# Designing a minibinder for shikimate kinase

The target is shikimate kinase from Actinomycetes.

Target sequence: MTIVLIGPPAAGKTRLGKRLARRLGLPFVDTDAVVVAEHGAISEIFAEHGEPYFRALERAAVADAVARPGIVSLGGGAVLDPDTQADLAATRVVLLTVRPDAIAARIANSKRPLVTDLESWKRLVEARTPLYESLADYTADTSSRPMDAIVEEIARWVGDAQGTENAQSTEDQQSTEQGEP

Starting binder: RKISFEILEEIRKSPEAIERYLDSVFEDAFRYSEKYQEVLASMKNTEGLSIPEFFDKFVEALREYYSQ

Here is the predicted structure of the unmutated complex.
């Protein structure tokens, strides 16, 4: 079972992905982190080596990650690759959304007014939304909800697909383990 | 001086390339890089800019950062 998190920057894909992986007992991979660990900051790869070079690294990391069971977080632009879009058809895709004002609040702790009012970024996110929605099997908004609540919501959605009957068994045996010395 | 402003000029030629690059800039600024946080914070008069206009202002700010 491969669950893929997509969505714009700052939507919380990595933080939520790690918690979801722990909640479900699955491994976690952040494909951007794989590229960053090997090659450095992605925007610097773009500016140093060009887009085709970065796309090759990104595509390889995604292809490798989605071929295995687990939770996979994709960079915001990774879904633009047609081969990646095709790979996602065989996975369960969760779109994380975030309102621009919630992103501004997440950054505003550092007093960055230009970033908080960034119309260009808002238009980028809006332009990509139809593609994200076309790929997603489930959508969760991260703007103003506790992360743990979102994790439980997604876990329940995943569990509905797998059946939930397996969770009942071992609690009935706990009475034998109340042996306090 | 790892970046190439000549490559940034190539990115400028395509709306899709600009979008992908800026997406990576915002991701890096939010998650990984104080450098891009500083560059973005140094920019002024960015309200209402088109995506290409924002890109041009960002590259200008980036040039200034690397000229220090």
């Amino acid at each position: 079972m491969t669950i893929v998190l997509i969505g714009p920057p700052a939507a919380g894909k990595t933080r939520l992905g790690k918690r979801l992986a722990r909640r479900l007992g699955l491994p976690f991979v952040d494909t951007d982190a794989v590229v960053v660990a090997e090659h450095g900051a992605i925007s610097e790869i773009f500016a140093e080596h060009g887009e085709p070079y970065f796309r090759a690294l990104e595509r390889a990391a995604v292809a490798d990650a989605v071929a295995r069971p687990g939770i996979v977080s994709l960079g915001g632009g990774a879904v633009l690759d047609p081969d990646t879009q095709a790979d996602l058809a065989a996975t369960r895709v969760v779109l994380l959304t975030v309102r621009p004002d919630a992103i501004a609040a997440r950054i505003a702790n550092s007093k960055r007014p230009l970033v908080t009012d960034l119309e260009s970024w808002k238009r980028l996110v809006e332009a990509r939304t139809p593609l994200y929605e076309s790929l997603a099997d489930y959508t969760a908004d991260t703007s103003s909800r506790p992360m743990d609540a979102i994790v439980e919501e997604i876990a329940r959605w995943v569990g509905d697909a797998q059946g939930t009957e397996n969770a009942q068994s071992t609690e009935d045996q706990q009475s034998t383990e109340q042996g306090e010395p | 001086r790892k970046i190439s402003f000549e490559i940034l000029e190539e990115i400028r030629k395509s709306p899709e390339a600009i979008e992908r690059y800026l997406d990576s800039v915002f991701e890096d600024a939010f998650r990984y890089s104080e450098k891009y946080q500083e560059v973005l914070a140094s920019m002024k008069n960015t309200e209402g800019l088109s995506i290409p206009e924002f890109f041009d202002k960002f590259v200008e700010a980036l040039r200034e950062y690397y000229s220090q």

All structures and binding effects here are computed, and only experiments could confirm them.

## Binder helix 2 and its neighbours

What do Ala17→Pro and Phe54→His do to the starting binder?

Result: Predicted binding is greatly reduced, and no reliable complex emerges. Neither original residue touches the target steadily, so the fold may be at fault. Proline could disrupt helix 2, or histidine could loosen the packing of helix 4.

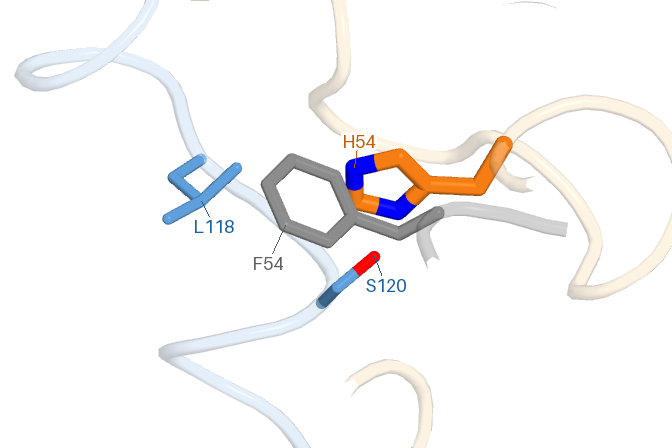
Phe54→His overlaid on the earlier pose, with the old side chain gray, the new one orange, and target Leu118 and Ser120 blue. Dashes in these pictures mark polar contacts in a single prediction; the discussion ignores those that don't recur across predictions.

How does a design with Ser24→Ala and Val25→Ile fare?

Result: Predicted binding is essentially unchanged, and the starting binder remains the current lead. Ala24 rests against target Ile42, Ser43 and Phe46 as serine does, suggesting that the hydroxyl is dispensable. Ile25 sits more firmly against target Ser43, without evident benefit.

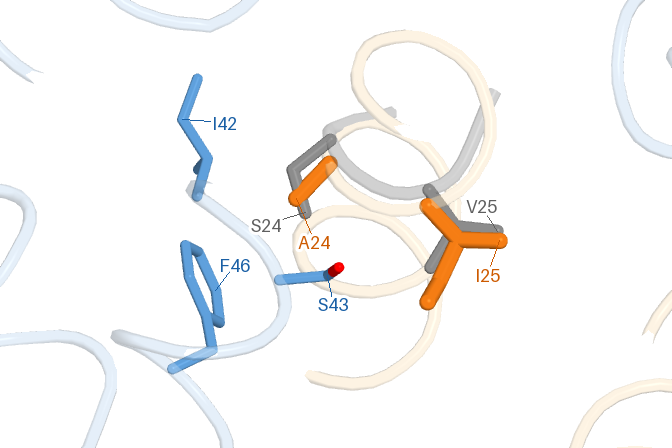
Ser24→Ala and Val25→Ile beside target Ile42, Ser43 and Phe46.

What about Asp23→Glu with Gln37→Glu?

Result: The pair is predicted to be tolerated, but is not kept. Glu23 retains the salt bridge to target Arg128 and reaches the backbone of target Gly77. In helix 3, Glu37 turns a hydrogen bond with target Arg112 into a salt bridge. Added polar contacts need not help, perhaps because they compete with water.

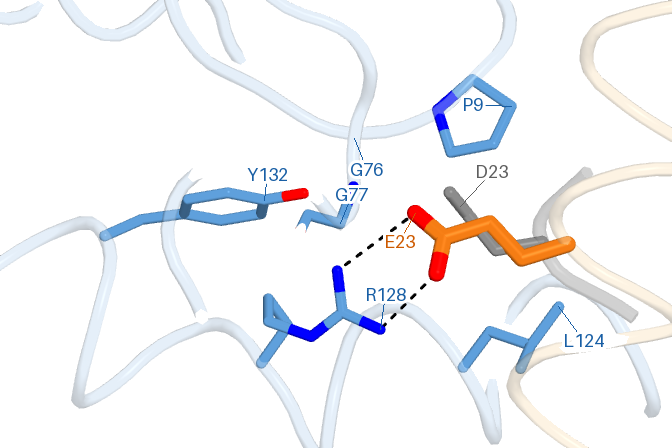
Asp23→Glu near target Pro9, Gly76, Gly77 and Arg128.

## Binder helix 3

What follows from Tyr36→Ala?

Result: Predicted binding is greatly improved, and this design becomes the current lead. Tyr36 hydrogen-bonds to target Ser43 and lies against target Glu44. Alanine gives up these contacts, while binder Val25 settles against target Ser43. The contacts alone do not explain the gain, though the ring may have hindered a closer fit.

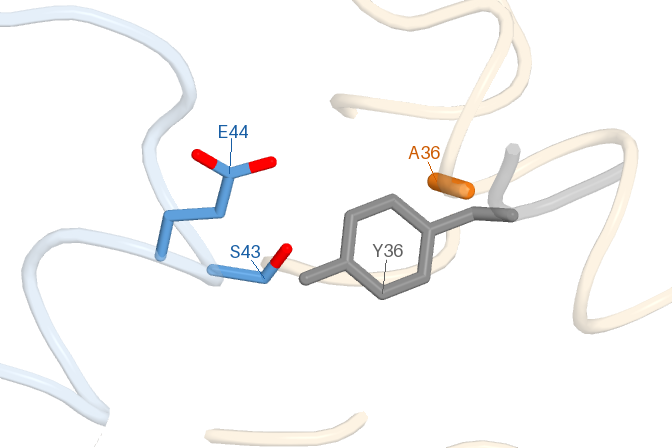
Tyr36→Ala beside target Ser43 and Glu44.

How do Gln37→Pro and Thr46→Leu compare with the current lead?

Result: The design scores far below it, with no dependable binding arrangement. In the current lead, Gln37 leans on target Leu114, and the loop residue Thr46 grazes target Asp117. Proline may distort helix 3, and leucine is a poor partner for aspartate, but the effects cannot be separated.

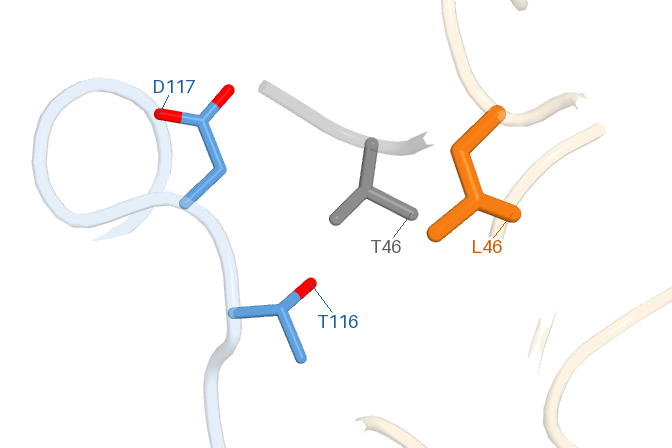
Thr46→Leu overlaid on the earlier pose, near target Thr116 and Asp117.

## The target's Ala41–Glu48 stretch and Arg123 helix

What happens with Lys2→Tyr, Leu8→Phe and Tyr21→His?

Result: This is a far poorer predicted binder, whose placement is uncertain. Lys2 only brushes target Glu48, but Leu8 in helix 1 covers target Ala47, and Tyr21 in helix 2 meets target Ser43 and Phe46. A bulkier residue at 8 or a smaller, more polar ring at 21 could spoil this fit.

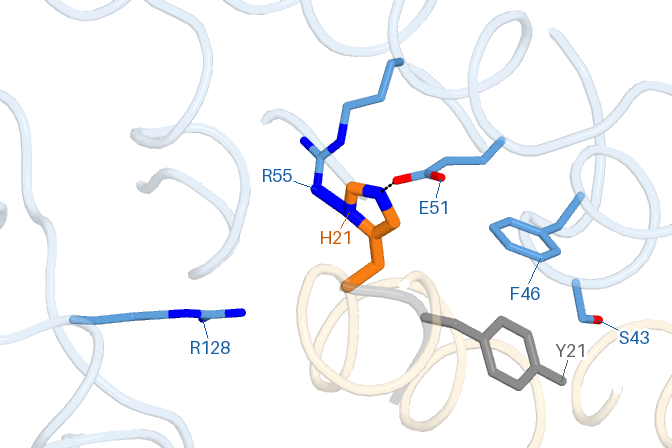
Tyr21→His near target Ser43, Phe46 and Glu51.

What is the effect of Ile51→Arg in helix 4?

Result: Predicted binding stays about level, so the current lead stands. Isoleucine nestles against target Ser120, Arg123 and Leu124. Arginine loses that packing and brings a like charge near target Arg123, so the contacts do not explain the tolerance.

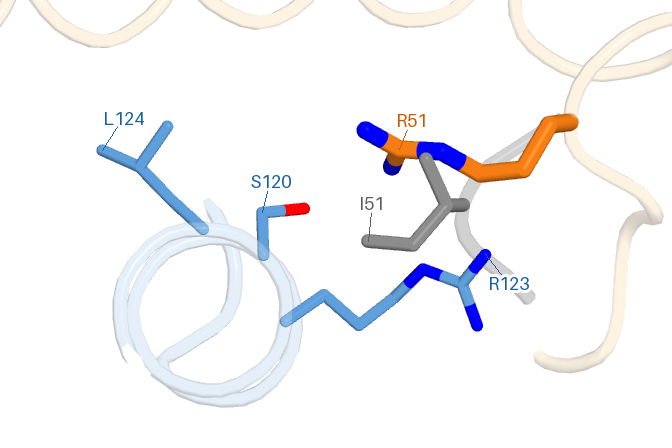
Ile51→Arg beside target Ser120, Arg123 and Leu124.

How does the combination Leu8→Tyr, Asp28→Asn and Thr46→Ser perform?

Result: It is predicted to be severely damaging, leaving no trustworthy complex. In the current lead, Asp28 in helix 2 hydrogen-bonds to the backbone of target Ile42 and Ser43 and to the Ser43 side chain. Neutral asparagine may hold this site less well. However, the binder also changes where Leu8 meets target Ala47 and Thr46 skims target Asp117, so the blame is unresolved.

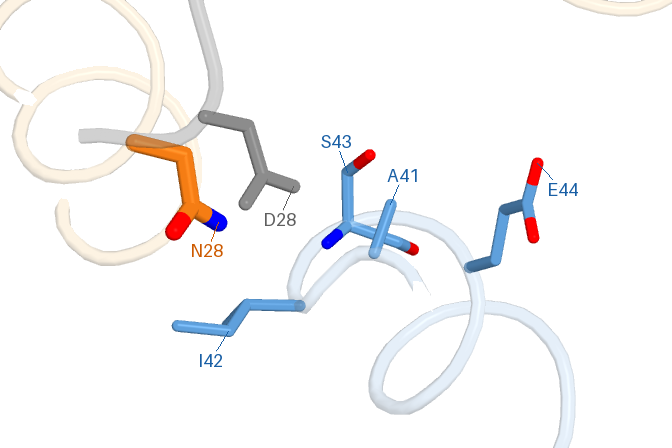
Asp28→Asn beside target Ala41, Ile42, Ser43 and Glu44.

And Asp28→Phe on its own?

Result: Predicted binding is sharply reduced, again without a credible arrangement. Target Ile42 and Ser43 lie at the start of a helix, where free backbone NH groups welcome a carboxylate. Phenylalanine is much larger and cannot accept those hydrogen bonds, which probably accounts for the loss.

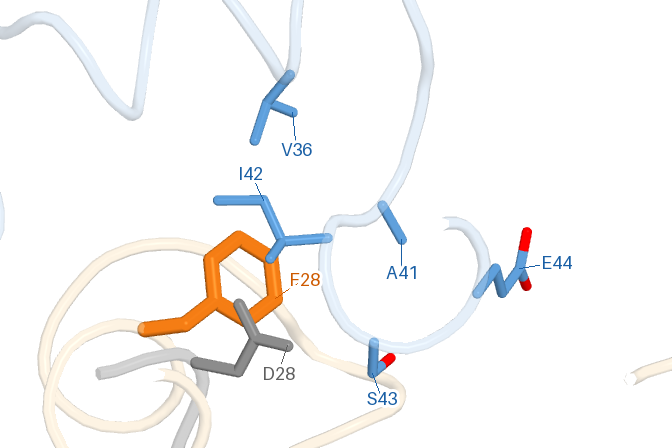
Asp28→Phe among target Val36, Ala41, Ile42 and Ser43.

## The flanks of binder helix 2

What do Asp23→Glu, Phe26→Tyr and Ala41→Ser do together?

Result: The design is a better predicted binder and becomes the current lead. Asp23 makes only glancing contacts in the preceding lead, whereas Glu23 meets target Pro9 and Gly76 and pairs with target Arg128. The ring at 26 keeps target Leu124 and trades target Pro9 for Trp121. Ser41 in helix 3 hydrogen-bonds to the backbone of target Pro113, and binder Glu34 gains a salt bridge to target Arg112. No single replacement can claim the credit.

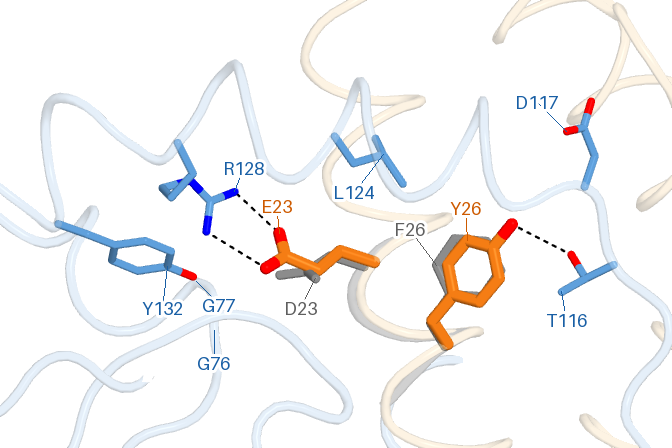
Phe26→Tyr and Asp23→Glu near target Gly76, Leu124 and Arg128.

How do Ser24→Met and Gln37→Thr fare?

Result: They score far below the current lead. Met24 keeps serine's neighbours, target Ile42, Ser43 and Phe46, and extends to target Phe54. Thr37 touches target Pro113, whereas glutamine skims target Arg112 and Leu114. Crowding at 24 or threonine's weaker helix preference could contribute.

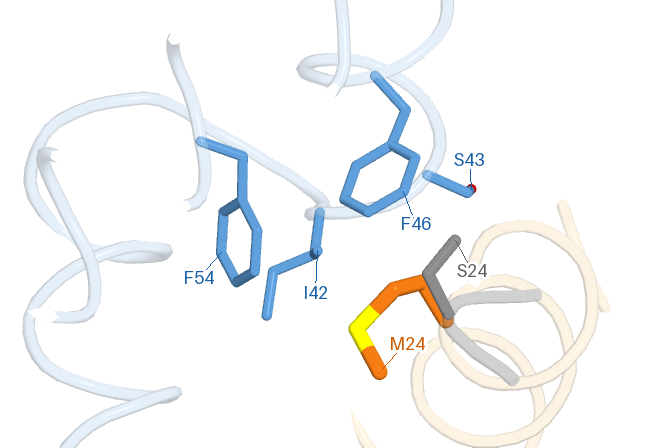
Ser24→Met among target Ile42, Ser43, Phe46 and Phe54.

What does Ser24→Met do alone?

Result: Predicted binding is reduced. Methionine again reaches target Phe54, but binder Arg20, Glu23 and Tyr26 lose their packing against target Leu80, Gly76 and Trp121, respectively. A new salt bridge from binder Glu19 to target Arg123 does not compensate. Since the design with alanine here holds level, the longer side chain probably wedges helix 2 out of place.

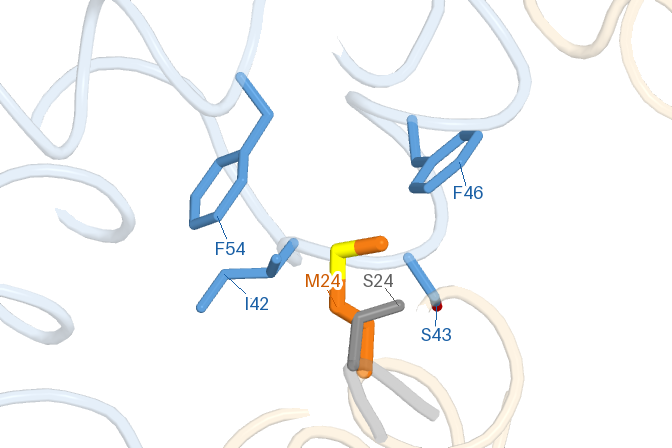
Ser24→Met with target Ile42, Ser43, Phe46 and Phe54.

What if Ser24→Met comes with Tyr32→Gly and Ile51→Arg?

Result: The combination is predicted to be highly damaging. Met24 makes the same contacts, and Arg51 sits against the like-charged target Arg123. Binder Tyr32 hydrogen-bonds to target Asp30 and covers target Asp32, Ala33 and Val36. Glycine forfeits all this and may loosen helix 2, plausibly adding to methionine's cost.

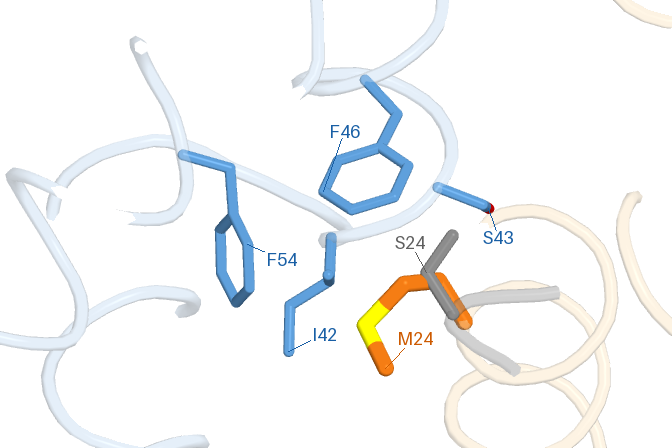
Ser24→Met facing target Ile42, Ser43, Phe46 and Phe54.

What about Ser24→Met with Ile51→Arg and Phe55→Tyr?

Result: This design is a poorer predicted binder than the current lead. Arg51 finds a salt bridge to target Asp117 but stays near target Arg123, and neither ring at 55 touches the target steadily. The packing lost with Met24 alone is lost again, consistent with methionine being the main problem.

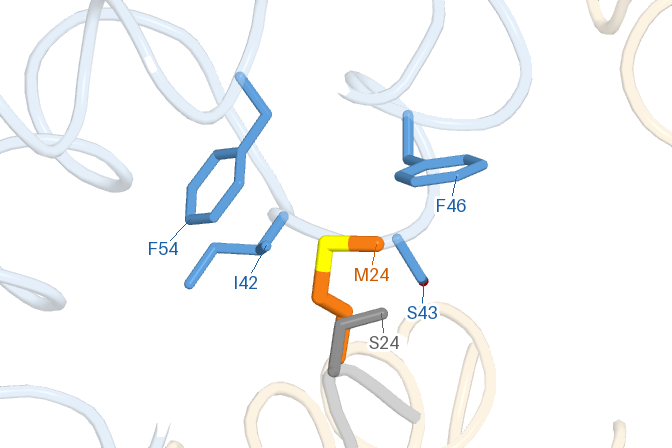
Ser24→Met next to target Ile42, Ser43, Phe46 and Phe54.

## Around target Pro9 and Ala47

Binder Glu27 lies near target Asp32. What does Glu27→Lys do?

Result: Predicted binding is greatly reduced, and the binder has no reliable position. Glu27 rests on target Pro9, and reversing its charge might seem to relieve repulsion from target Asp32. The contacts do not explain the loss, although backbone NH groups in the nearby glycine-rich loop may prefer an acid.

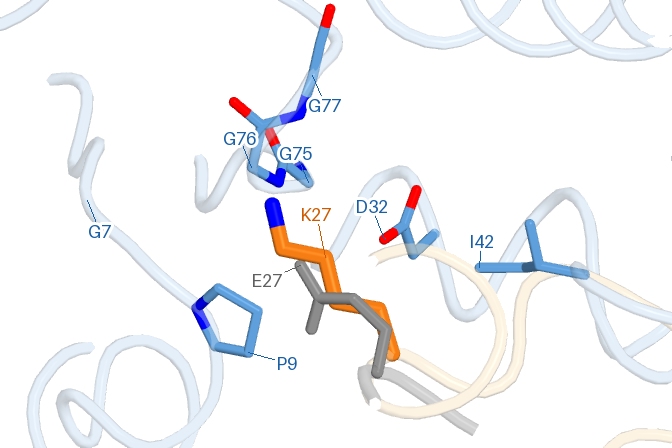
Glu27→Lys overlaid on the earlier pose, near target Pro9, Asp32 and Gly76.

How does Leu8→Ser fare?

Result: It scores far below the current lead and yields no convincing complex. Small, polar serine probably cannot reproduce leucine's nonpolar contact with target Ala47, and it may also weaken the packing of helix 1.

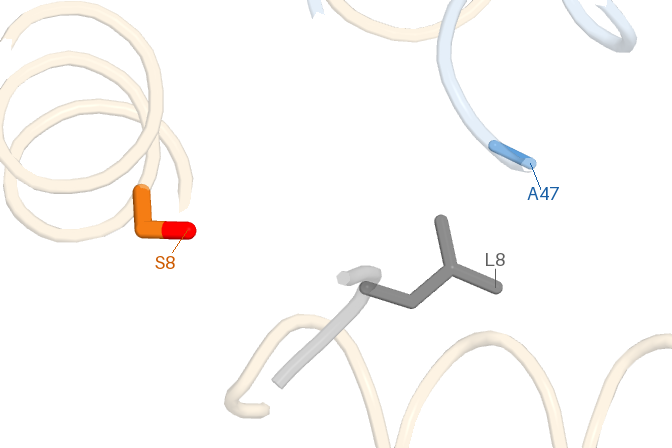
Leu8→Ser overlaid on the earlier pose, beside target Ala47.

What follows from Leu22→Ile and Glu23→Tyr?

Result: The pair is predicted to be advantageous and becomes the current lead. Ile22 presses against target Leu124, which leucine only grazes. Tyr23 gives up the salt bridge to target Arg128 but keeps target Pro9 and Gly76, lies along target Leu124 and Arg128, and hydrogen-bonds to target Tyr132. Broader packing may outweigh the lost charge pair, though neither replacement is tested alone.

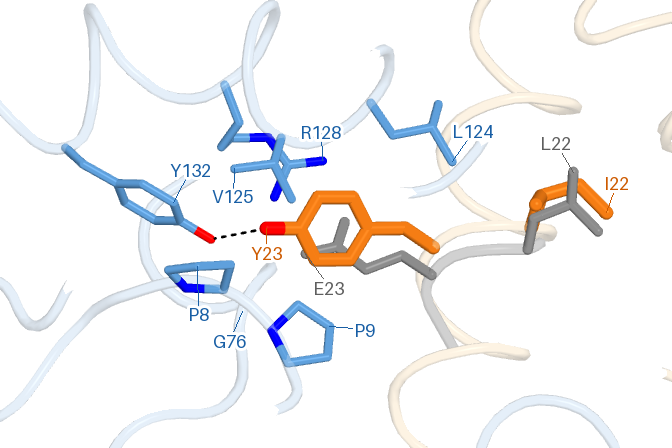
Glu23→Tyr and Leu22→Ile near target Pro9, Leu124, Arg128 and Tyr132.

## What the predictions favor

That design is the best overall and a far better predicted binder than the start. It carries Leu22→Ile, Asp23→Tyr (by way of glutamate), Phe26→Tyr, Tyr36→Ala and Ala41→Ser.

Final binder: RKISFEILEEIRKSPEAIERYIYSVYEDAFRYSEKAQEVLSSMKNTEGLSIPEFFDKFVEALREYYSQ

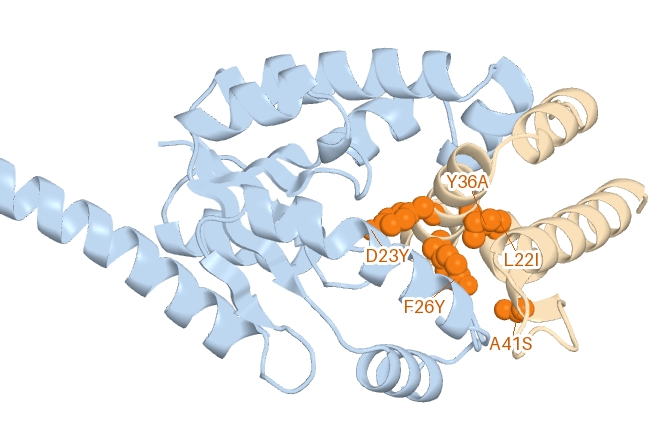
The final complex, with the target pale blue, the binder pale orange and side chains that differ from the start as orange spheres.

The predictions favor an interface carried by binder helix 2. Ile22, Tyr23 and Tyr26 supply nonpolar and aromatic surface around target Leu124, and both tyrosines add hydrogen bonds. Position 24 needs a small side chain against target Ile42, Ser43 and Phe46. Acids suit position 27, beside target Pro9 and Gly76, and position 28, at the backbone of target Ile42 and Ser43.

Around this centre, the predictions favor leucine at binder position 8 against target Ala47, and alanine over tyrosine at 36. Binder Tyr21 and Tyr32 look worth keeping, although they change only alongside other replacements. Position 51 appears more permissive.

The replacements to avoid are bulky ones at 24 or 28, lysine at 27, serine at 8 and, less certainly, proline within the helices. Extra contacts alone do not guarantee better predicted binding.